# Editing a nanobody against a SPOR domain protein

The target was a SPOR domain-containing protein from Micrococcaceae, or possibly one domain of it: MKAYSTQTERAYDSWEDLVAEEANGYGVVVMMQAESLKSGRPQTYSRLIGPFDDQKKARNKAAAVRRAWKRAKDRDPRIKLLGVSVEPIWPDLRFGTRD

The starting binder was a nanobody of 113 residues: DVQLVESGGGLVQPGGSLRLSCAASESISFILTMAWYRQGPGEQRELVAVIASGGRTPYADSVKGRFTISRDNAKNMVYLLMSNLRPEDTAVYYCNRFLGDPWGQGTQVTVSS

Structure prediction before any mutation:
């Protein structure tokens, strides 16, 4: 399946080729919410784990993160996991915490 | 787990337009890359459009210039605006994260005169 990148105006023979050329591998985004000690309001924050050079490695890491979260014994119960996502690491990747 | 429900499909004549919607059961703000896929009769599911961080929206070459992907995180929605539809666009359309596993039932789009 041919793919087209609007950002680079390039055509590729496959989506895998597009991702390999235009992303910096794969990463695991872990997004959490915690109450701010200063304001008492929930704040969202995220971490990026990686890079991984193939998506299977990233998926395996994401699964491990989910399992470790479930098994954590001393986790502050006010810290909430919003989600874990496997993502291509695009060059303009930003992490935001507001909305 | 996030559940995704596709809607907005239907029967449309060639050259027509449809807007597909994907409703998420909970916040999808942690999923930075969302996608639409489609599967025609007897075909493998294929990636059609991607919406990623920084406004990046790559497309399958066959739909570039005709389809537009967008998302609204406040409403937990992903959209696919399809215009100038052709008979070869006939398929069941699915939304998912870019590297997702569980699939919804999809929404049928049929382009026929």
């Amino acid at each position: 399946m041919k793919a087209y990148s609007t950002q680079t105006e390039r055509a590729y023979d496959s989506w895998e080729d597009l991702v390999a050329e235009e992303a910096n591998g794969y990463g695991v985004v872990v997004m959490m919410q915690a109450e701010s000690l200063k304001s008492g309001r929930p704040q969202t924050y995220s971490r990026l784990i990686g890079p991984f050079d193939d998506q299977k490695k990233a998926r395996n890491k994401a699964a491990a993160v989910r399992r470790a979260w479930k098994r954590a014994k001393d986790r502050d119960p006010r810290i909430k996991l919003l989600g874990v996502s496997v993502e291509p690491i695009w060059p303009d990747l930003r992490f935001g915490t507001r909305d | 787990d996030v559940q995704l429900v596709e809607s907005g499909g239907g029967l449309v004549q060639p050259g027509g337009s449809l807007r597909l919607s994907c409703a998420a059961s909970e916040s999808i703000s942690f999923i930075l890359t969302m996608a639409w896929y489609r599967q025609g009769p007897g075909e493998q599911r294929e990636l059609v459009a991607v919406i990623a961080s920084g406004g990046r929206t790559p497309y399958a070459d066959s739909v570039k210039g005709r389809f537009t992907i967008s998302r609204d995180n406040a409403k937990n929605m992903v959209y696919l605006l399809m215009s100038n539809l052709r008979p070869e666009d006939t398929a069941v359309y699915y939304c998912n994260r870019f590297l997702g596993d569980p699939w919804g039932q999809g929404t049928q789009v049929t382009v026929s005169s």

The site combined target strands around Tyr4, Met31 and Glu87, a helix bearing Trp15 and Glu22, and a loop containing Trp90. Nanobody positions are numbered sequentially along the chain, not by an antibody scheme. All structures and binding outcomes here were computed by a model, not measured. Each design was made from, and compared with, the best one so far, called the template.

Design 1. The edit was Phe30 to Leu in CDR1, where the ring had rested on target Met31 and the stretch from Leu82 to Ser85. Predicted affinity increased, and this became the template. Leu30 found no lasting partner, although binder Leu32 now reached target Met31. The smaller side chain may have let the loop settle differently, but the contacts did not clearly explain the gain.

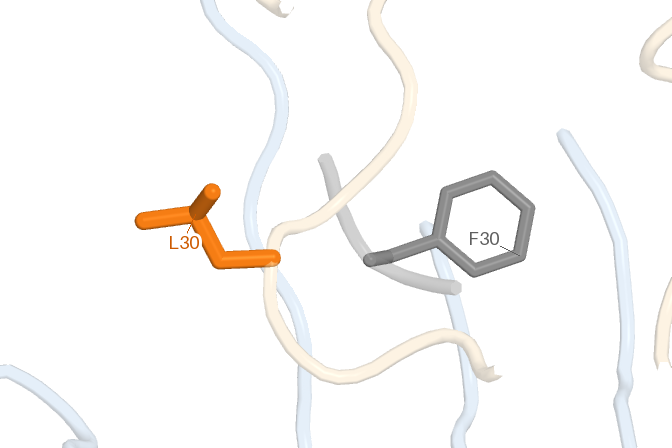
Phe30 to Leu, with the old binder overlaid on the new pose and no target residue near enough to draw; close-ups show old side chains in gray, new ones in orange and target residues in blue. Dashes in these pictures mark polar contacts in a single prediction; some don't hold up in repeat predictions, and the text doesn't count them.

Design 2. In CDR3, Leu99, which lay against target Tyr26, Gln55 and Val86, was changed to Phe. The edit was predicted to be neutral, so the template stood. The ring kept those partners and added target Glu87 and Pro88, suggesting that leucine already covered the useful part of this patch.

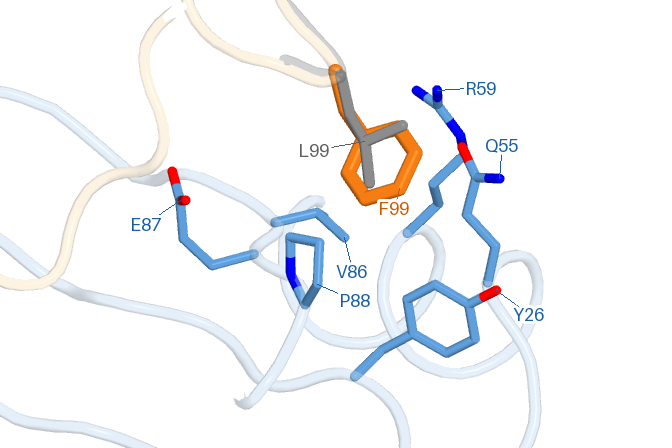
Leu99 to Phe, with target Tyr26, Gln55, Arg59, Val86, Glu87 and Pro88.

Design 3. Leu32 to Ile in CDR1 was paired with Ala52 to Pro in CDR2. The leucine had touched target Val29, Met31 and Glu87, and the alanine target Trp90. The pair was predicted to be strongly deleterious and was dropped. The model could not place the binder reliably. Isoleucine branches near the backbone and proline restricts it, so either might have distorted a loop.

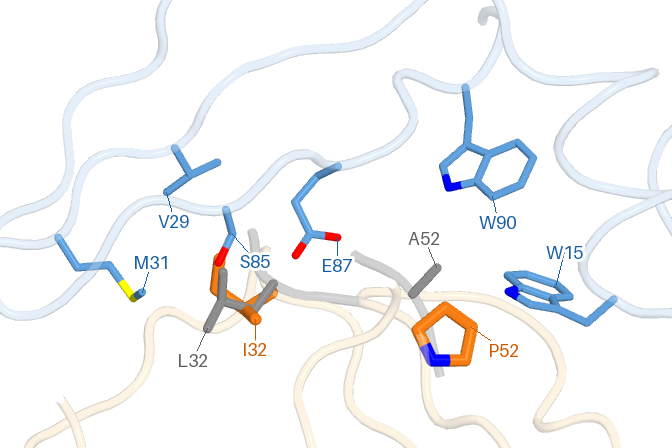
Leu32 to Ile and Ala52 to Pro, with target Trp15, Val29, Met31, Glu87 and Trp90.

Design 4. The edits were Ile31 to Lys in CDR1 and Thr57 to Ile in CDR2. Ile31 had sat among target Val29, Leu93 and Phe95, while Thr57 hydrogen-bonded to target Thr6 through both backbone and side chain. Predicted affinity decreased, and neither edit was kept. Lys31 left the hydrophobic cluster for a salt bridge with target Asp99, and Ile57 retained only the backbone bond. Either loss could have outweighed the new charge pair.

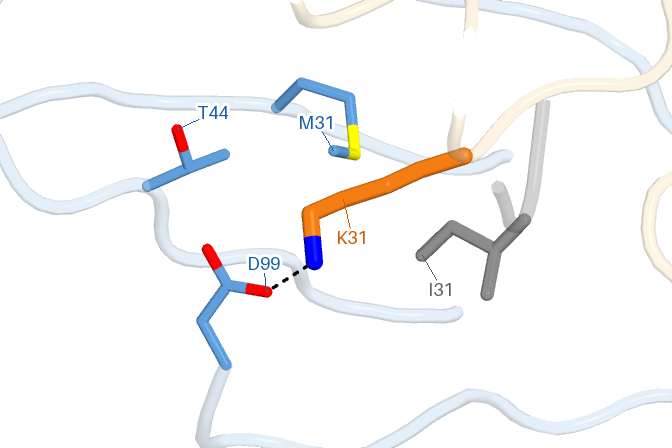
Ile31 to Lys, with the old binder overlaid on the new pose, near target Met31, Thr44 and Asp99.

Design 5. Two CDR2 edits came together, Ser53 to Ile and Tyr59 to Asp. The serine had touched target Leu93; the tyrosine had paired its backbone with target Tyr4 and leaned on target Thr6. By the model, this design was much less likely to bind, and it was discarded. The pose shifted, with Ile53 still on Leu93 but Asp59 only grazing target Met1 and Lys2. Losing the strand pairing was a plausible cause, though neither edit was tested alone.

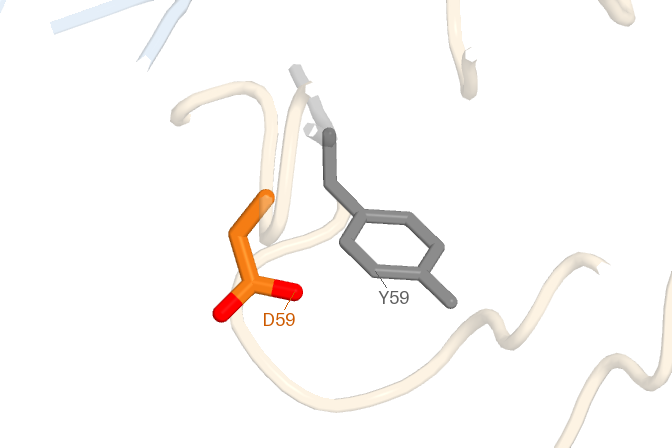
Tyr59 to Asp, with the old binder overlaid on the new pose and no target residue within drawing range.

Design 6. Ser27 to Arg in CDR1 accompanied Pro58 to Gly in CDR2. Ser27 had only brushed target Thr44, whereas Pro58 had pressed against target Trp15 and Leu18. The pair was predicted to stabilize the complex and was carried forward. Neither new residue made much contact, but binder Thr57 gained a backbone-to-backbone hydrogen bond with target Thr6, and binder Leu47 recovered one from its backbone to target Trp15. Glycine's flexibility may have helped the backbones align, although a contribution from arginine could not be excluded.

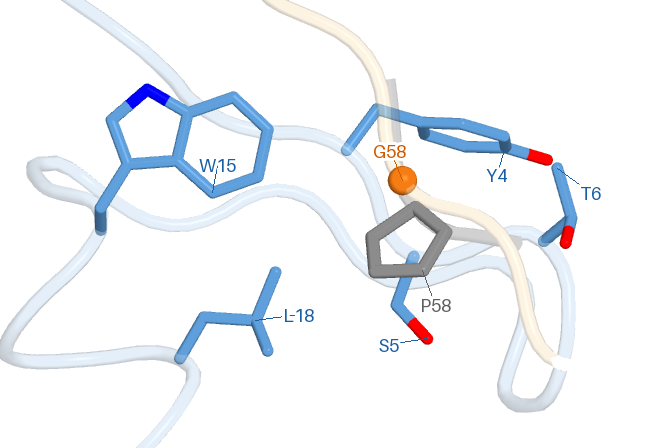
Pro58 to Gly, with target Tyr4, Ser5, Thr6, Trp15 and Leu18.

Design 7. The CDR2 edits were Arg56 to Met and Gly58 to Asp. Arg56 had lain on target Gln7 and Trp90 and formed salt bridges with Glu22 and Asp92; Gly58 had skimmed target Tyr4 and Trp15. Predicted affinity decreased sharply, leaving the template in place. No dependable pose emerged. Removing a positive charge and adding a negative one probably suited this acidic region poorly.

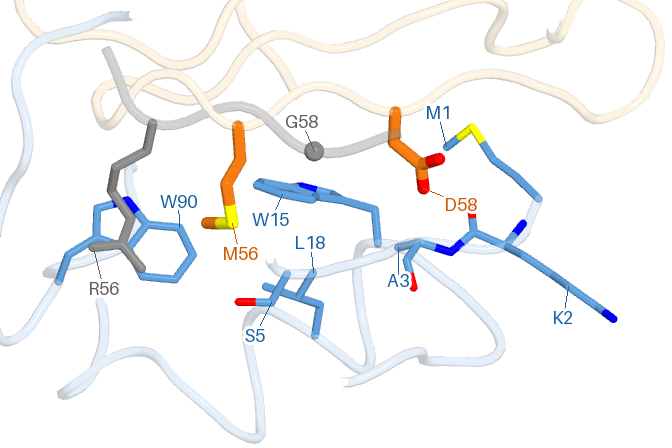
Arg56 to Met and Gly58 to Asp, with target Ser5, Trp15, Leu18 and Trp90 among the residues drawn.

Design 8. Gly54 to Asp in CDR2 was combined with Phe98 to Ala in CDR3. The glycine had been in faint contact with target Asp92, and the ring had covered target Val19 and Pro88. The edits were predicted to destabilize the complex greatly and were not kept. In a shifted pose, Asp54 hydrogen-bonded through its backbone to target Thr6 and Gln7, while Ala98 held no consistent contact. Repulsion from Asp92, loss of the hydrophobic ring, or both could have been responsible.

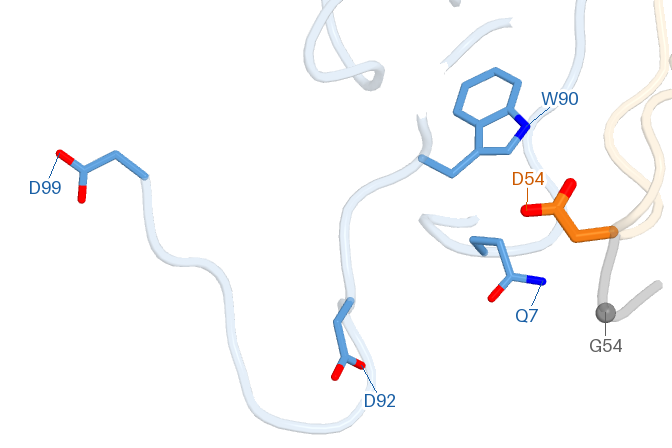
Gly54 to Asp, with target Gln7, Trp90, Asp92 and Asp99.

Design 9. Leu32, the CDR1 residue on target Val29, Met31 and Glu87, became His. This was predicted to be deleterious, and leucine stayed. His32 gained a hydrogen bond to target Ser85 but no longer reached Val29. A polar ring seemed a poor substitute for leucine's shape and hydrophobicity here.

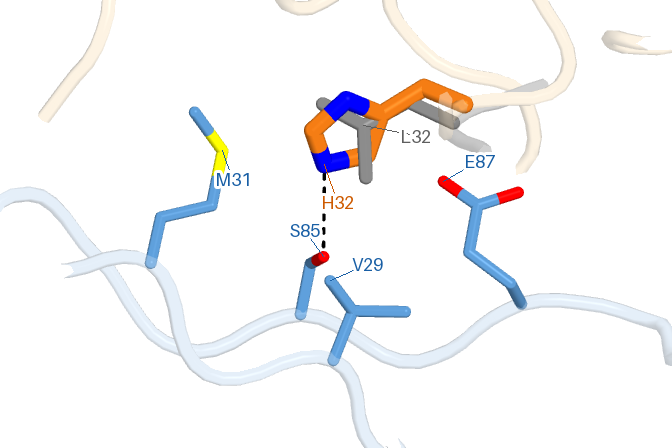
Leu32 to His, with target Val29, Met31, Ser85 and Glu87.

Design 10. The edit was Gly55 to Asn, at a CDR2 position with no regular target partner. Predicted affinity was essentially unchanged, so the template remained. Asn55 found no partner either, probably because it faced solvent. Elsewhere, binder Asp1 gained a salt bridge with target Arg66, while binder Ile31 lost target Phe95.

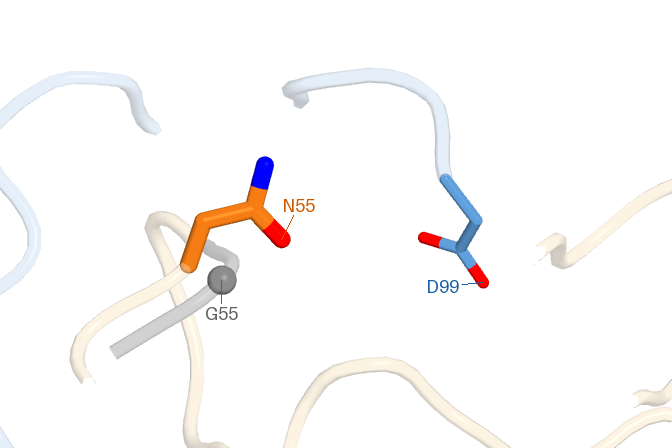
Gly55 to Asn, with target Asp99.

Design 11. Leu99 to Phe was tried on the current template, where the leucine touched target Tyr26, Gln55 and Val86 and its backbone hydrogen-bonded to target Arg59. The design was about as likely to bind, by the model, and was not adopted. Phe99 again extended to target Glu87 and Pro88 but lacked the Arg59 bond. The patch apparently accepted either hydrophobic side chain.

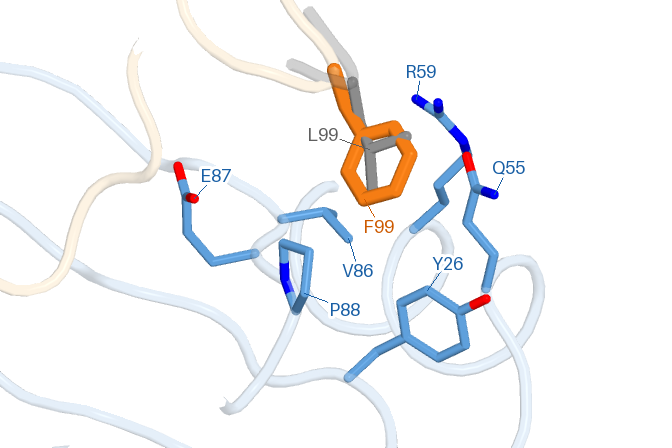
Leu99 to Phe, with target Tyr26, Gln55, Arg59, Val86, Glu87 and Pro88.

Design 12. Gly55, still without a settled contact in CDR2, was changed to Lys. The prediction was neutral, and glycine was retained. Lysine also failed to engage the target, suggesting that a positive charge needs a well-placed partner to help, even on an acidic surface.

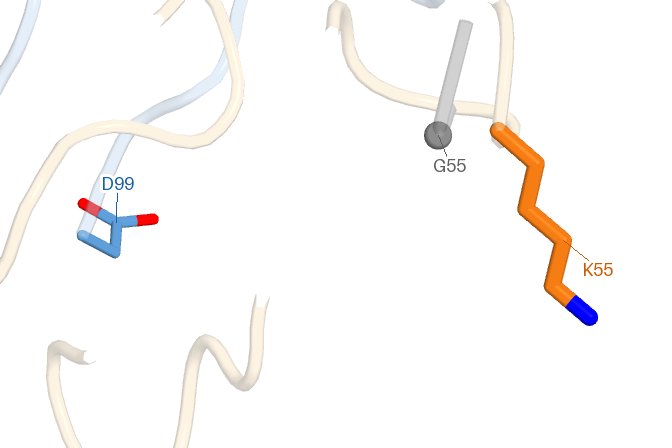
Gly55 to Lys, with target Asp99.

Design 13. Ile31 to Asn removed the CDR1 side chain lying on target Val29, Leu93 and Phe95. Arg56 to Gln removed the CDR2 side chain that touched target Gln7 and Trp90 and paired with Glu22 and Asp92. Together they were predicted to be highly deleterious and were set aside. The binder moved, leaving Asn31 unengaged and Gln56 against target Ser5, Trp15, Leu18 and Trp90, without salt bridges. Two likely anchors had gone at once, so their separate costs were unknown.

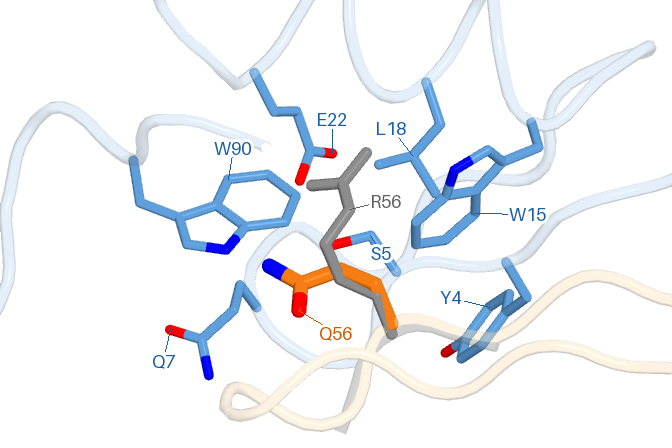
Arg56 to Gln, with the old binder overlaid on the new pose, near target Gln7, Trp15, Leu18, Glu22 and Trp90.

Design 14. In CDR1, Thr33 was changed to His. Its backbone had hydrogen-bonded to target Glu87, and its side chain to both Glu87 and Trp90. The model made this design far less likely to bind, and threonine stayed. There was no trustworthy pose to inspect, but histidine was probably too bulky for this closely bonded spot.

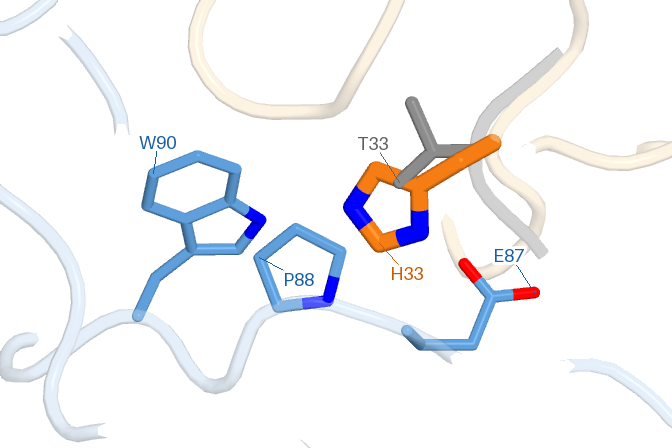
Thr33 to His, with target Glu87, Pro88 and Trp90.

Design 15. The edits were Ile31 to Trp in CDR1 and Val50 to Met in CDR2. Ile31 had contacted target Val29, Leu93 and Phe95, and Val50 target Trp15. The combination was predicted to be beneficial and became the template. Trp31 spread across target Val29, Leu48, Leu93 and Asp99, while Met50 spanned target Trp15 and Trp90. Target Asp99 also gained a salt bridge from binder Arg27 and a hydrogen bond from the backbone of binder Leu30. Fuller hydrophobic packing probably helped, though the credit could not be divided.

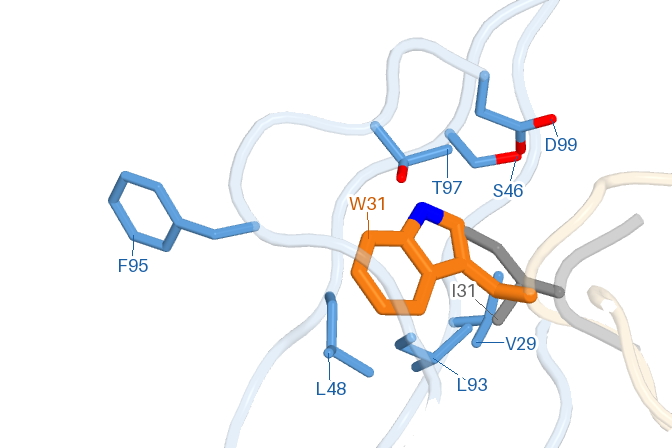
Ile31 to Trp, with target Val29, Leu48, Leu93, Phe95 and Asp99 among the residues drawn.

Design 16. Thr33 to Asn in CDR1 came with Ala52 to Ser in CDR2. Thr33 had hydrogen-bonded to target Glu87 through its backbone and to Trp90 through its side chain, and Ala52 had rested on that same tryptophan. Predicted affinity decreased, so both edits were dropped. Asn33 added hydrogen bonds to target Glu87 and the Pro88 backbone, and Ser52 added one to target Asp92. However, binder Ser29 lost target Met31 and Ser46. The new bonds may not have repaid the cost of burying polar groups and rearranging CDR1.

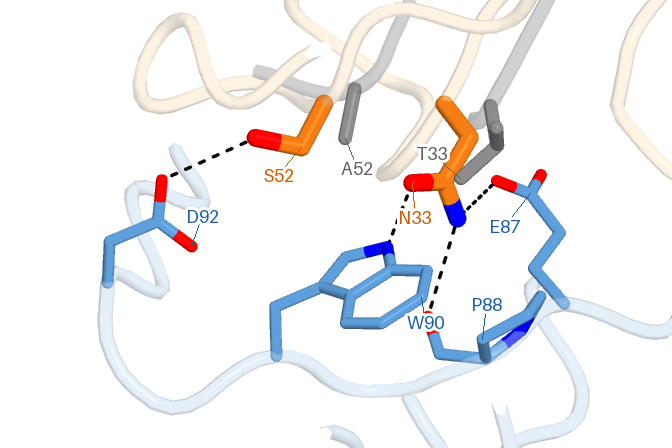
Thr33 to Asn and Ala52 to Ser, with target Glu87, Pro88, Trp90 and Asp92.

The best design overall was design 15, carrying Ser27 to Arg, Phe30 to Leu, Ile31 to Trp, Val50 to Met and Pro58 to Gly. It was predicted to be much more likely to bind than the start, with a confidently modelled interface.

Its sequence was: DVQLVESGGGLVQPGGSLRLSCAASERISLWLTMAWYRQGPGEQRELVAMIASGGRTGYADSVKGRFTISRDNAKNMVYLLMSNLRPEDTAVYYCNRFLGDPWGQGTQVTVSS

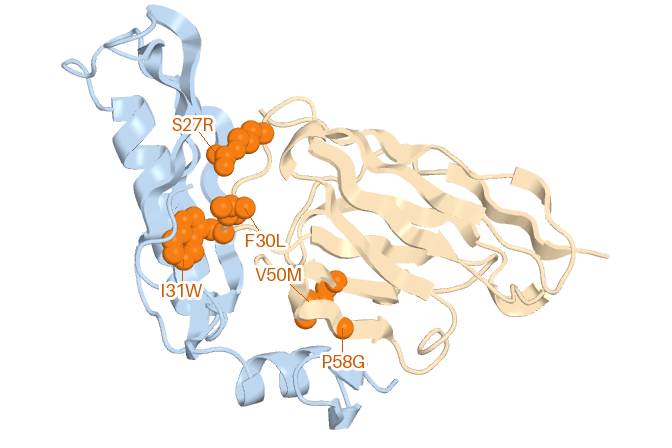
The final complex, with the target in pale blue, the binder in pale orange and side chains that differ from the start as orange spheres.

Against this target, the predictions favored hydrophobic side chains on its hydrophobic patches: binder Trp31 and Leu32 around target Val29, Met50 against target Trp15 and Trp90, and Phe98 on target Val19 and Pro88. They favored small residues beside target Trp90, namely binder Thr33 and Ala52, and positive charges with definite partners, Arg56 with target Glu22 and Arg27 with target Asp99. Binder Thr57, Tyr59 and Asp61 paired their backbones with the target's N-terminal segment, perhaps helped by Gly58. Much of this evidence came from paired edits, so individual roles remained inferences.

Binder position 30 was predicted to do better with Leu than Phe, while position 55 tolerated Asn or Lys and position 99 took Leu or Phe. The predictions argued against polar residues at 31 or 32, bulk at 33, losing Arg56 or Phe98, and aspartate at 54, 58 or 59. Extra hydrogen bonds were no guarantee of higher predicted affinity.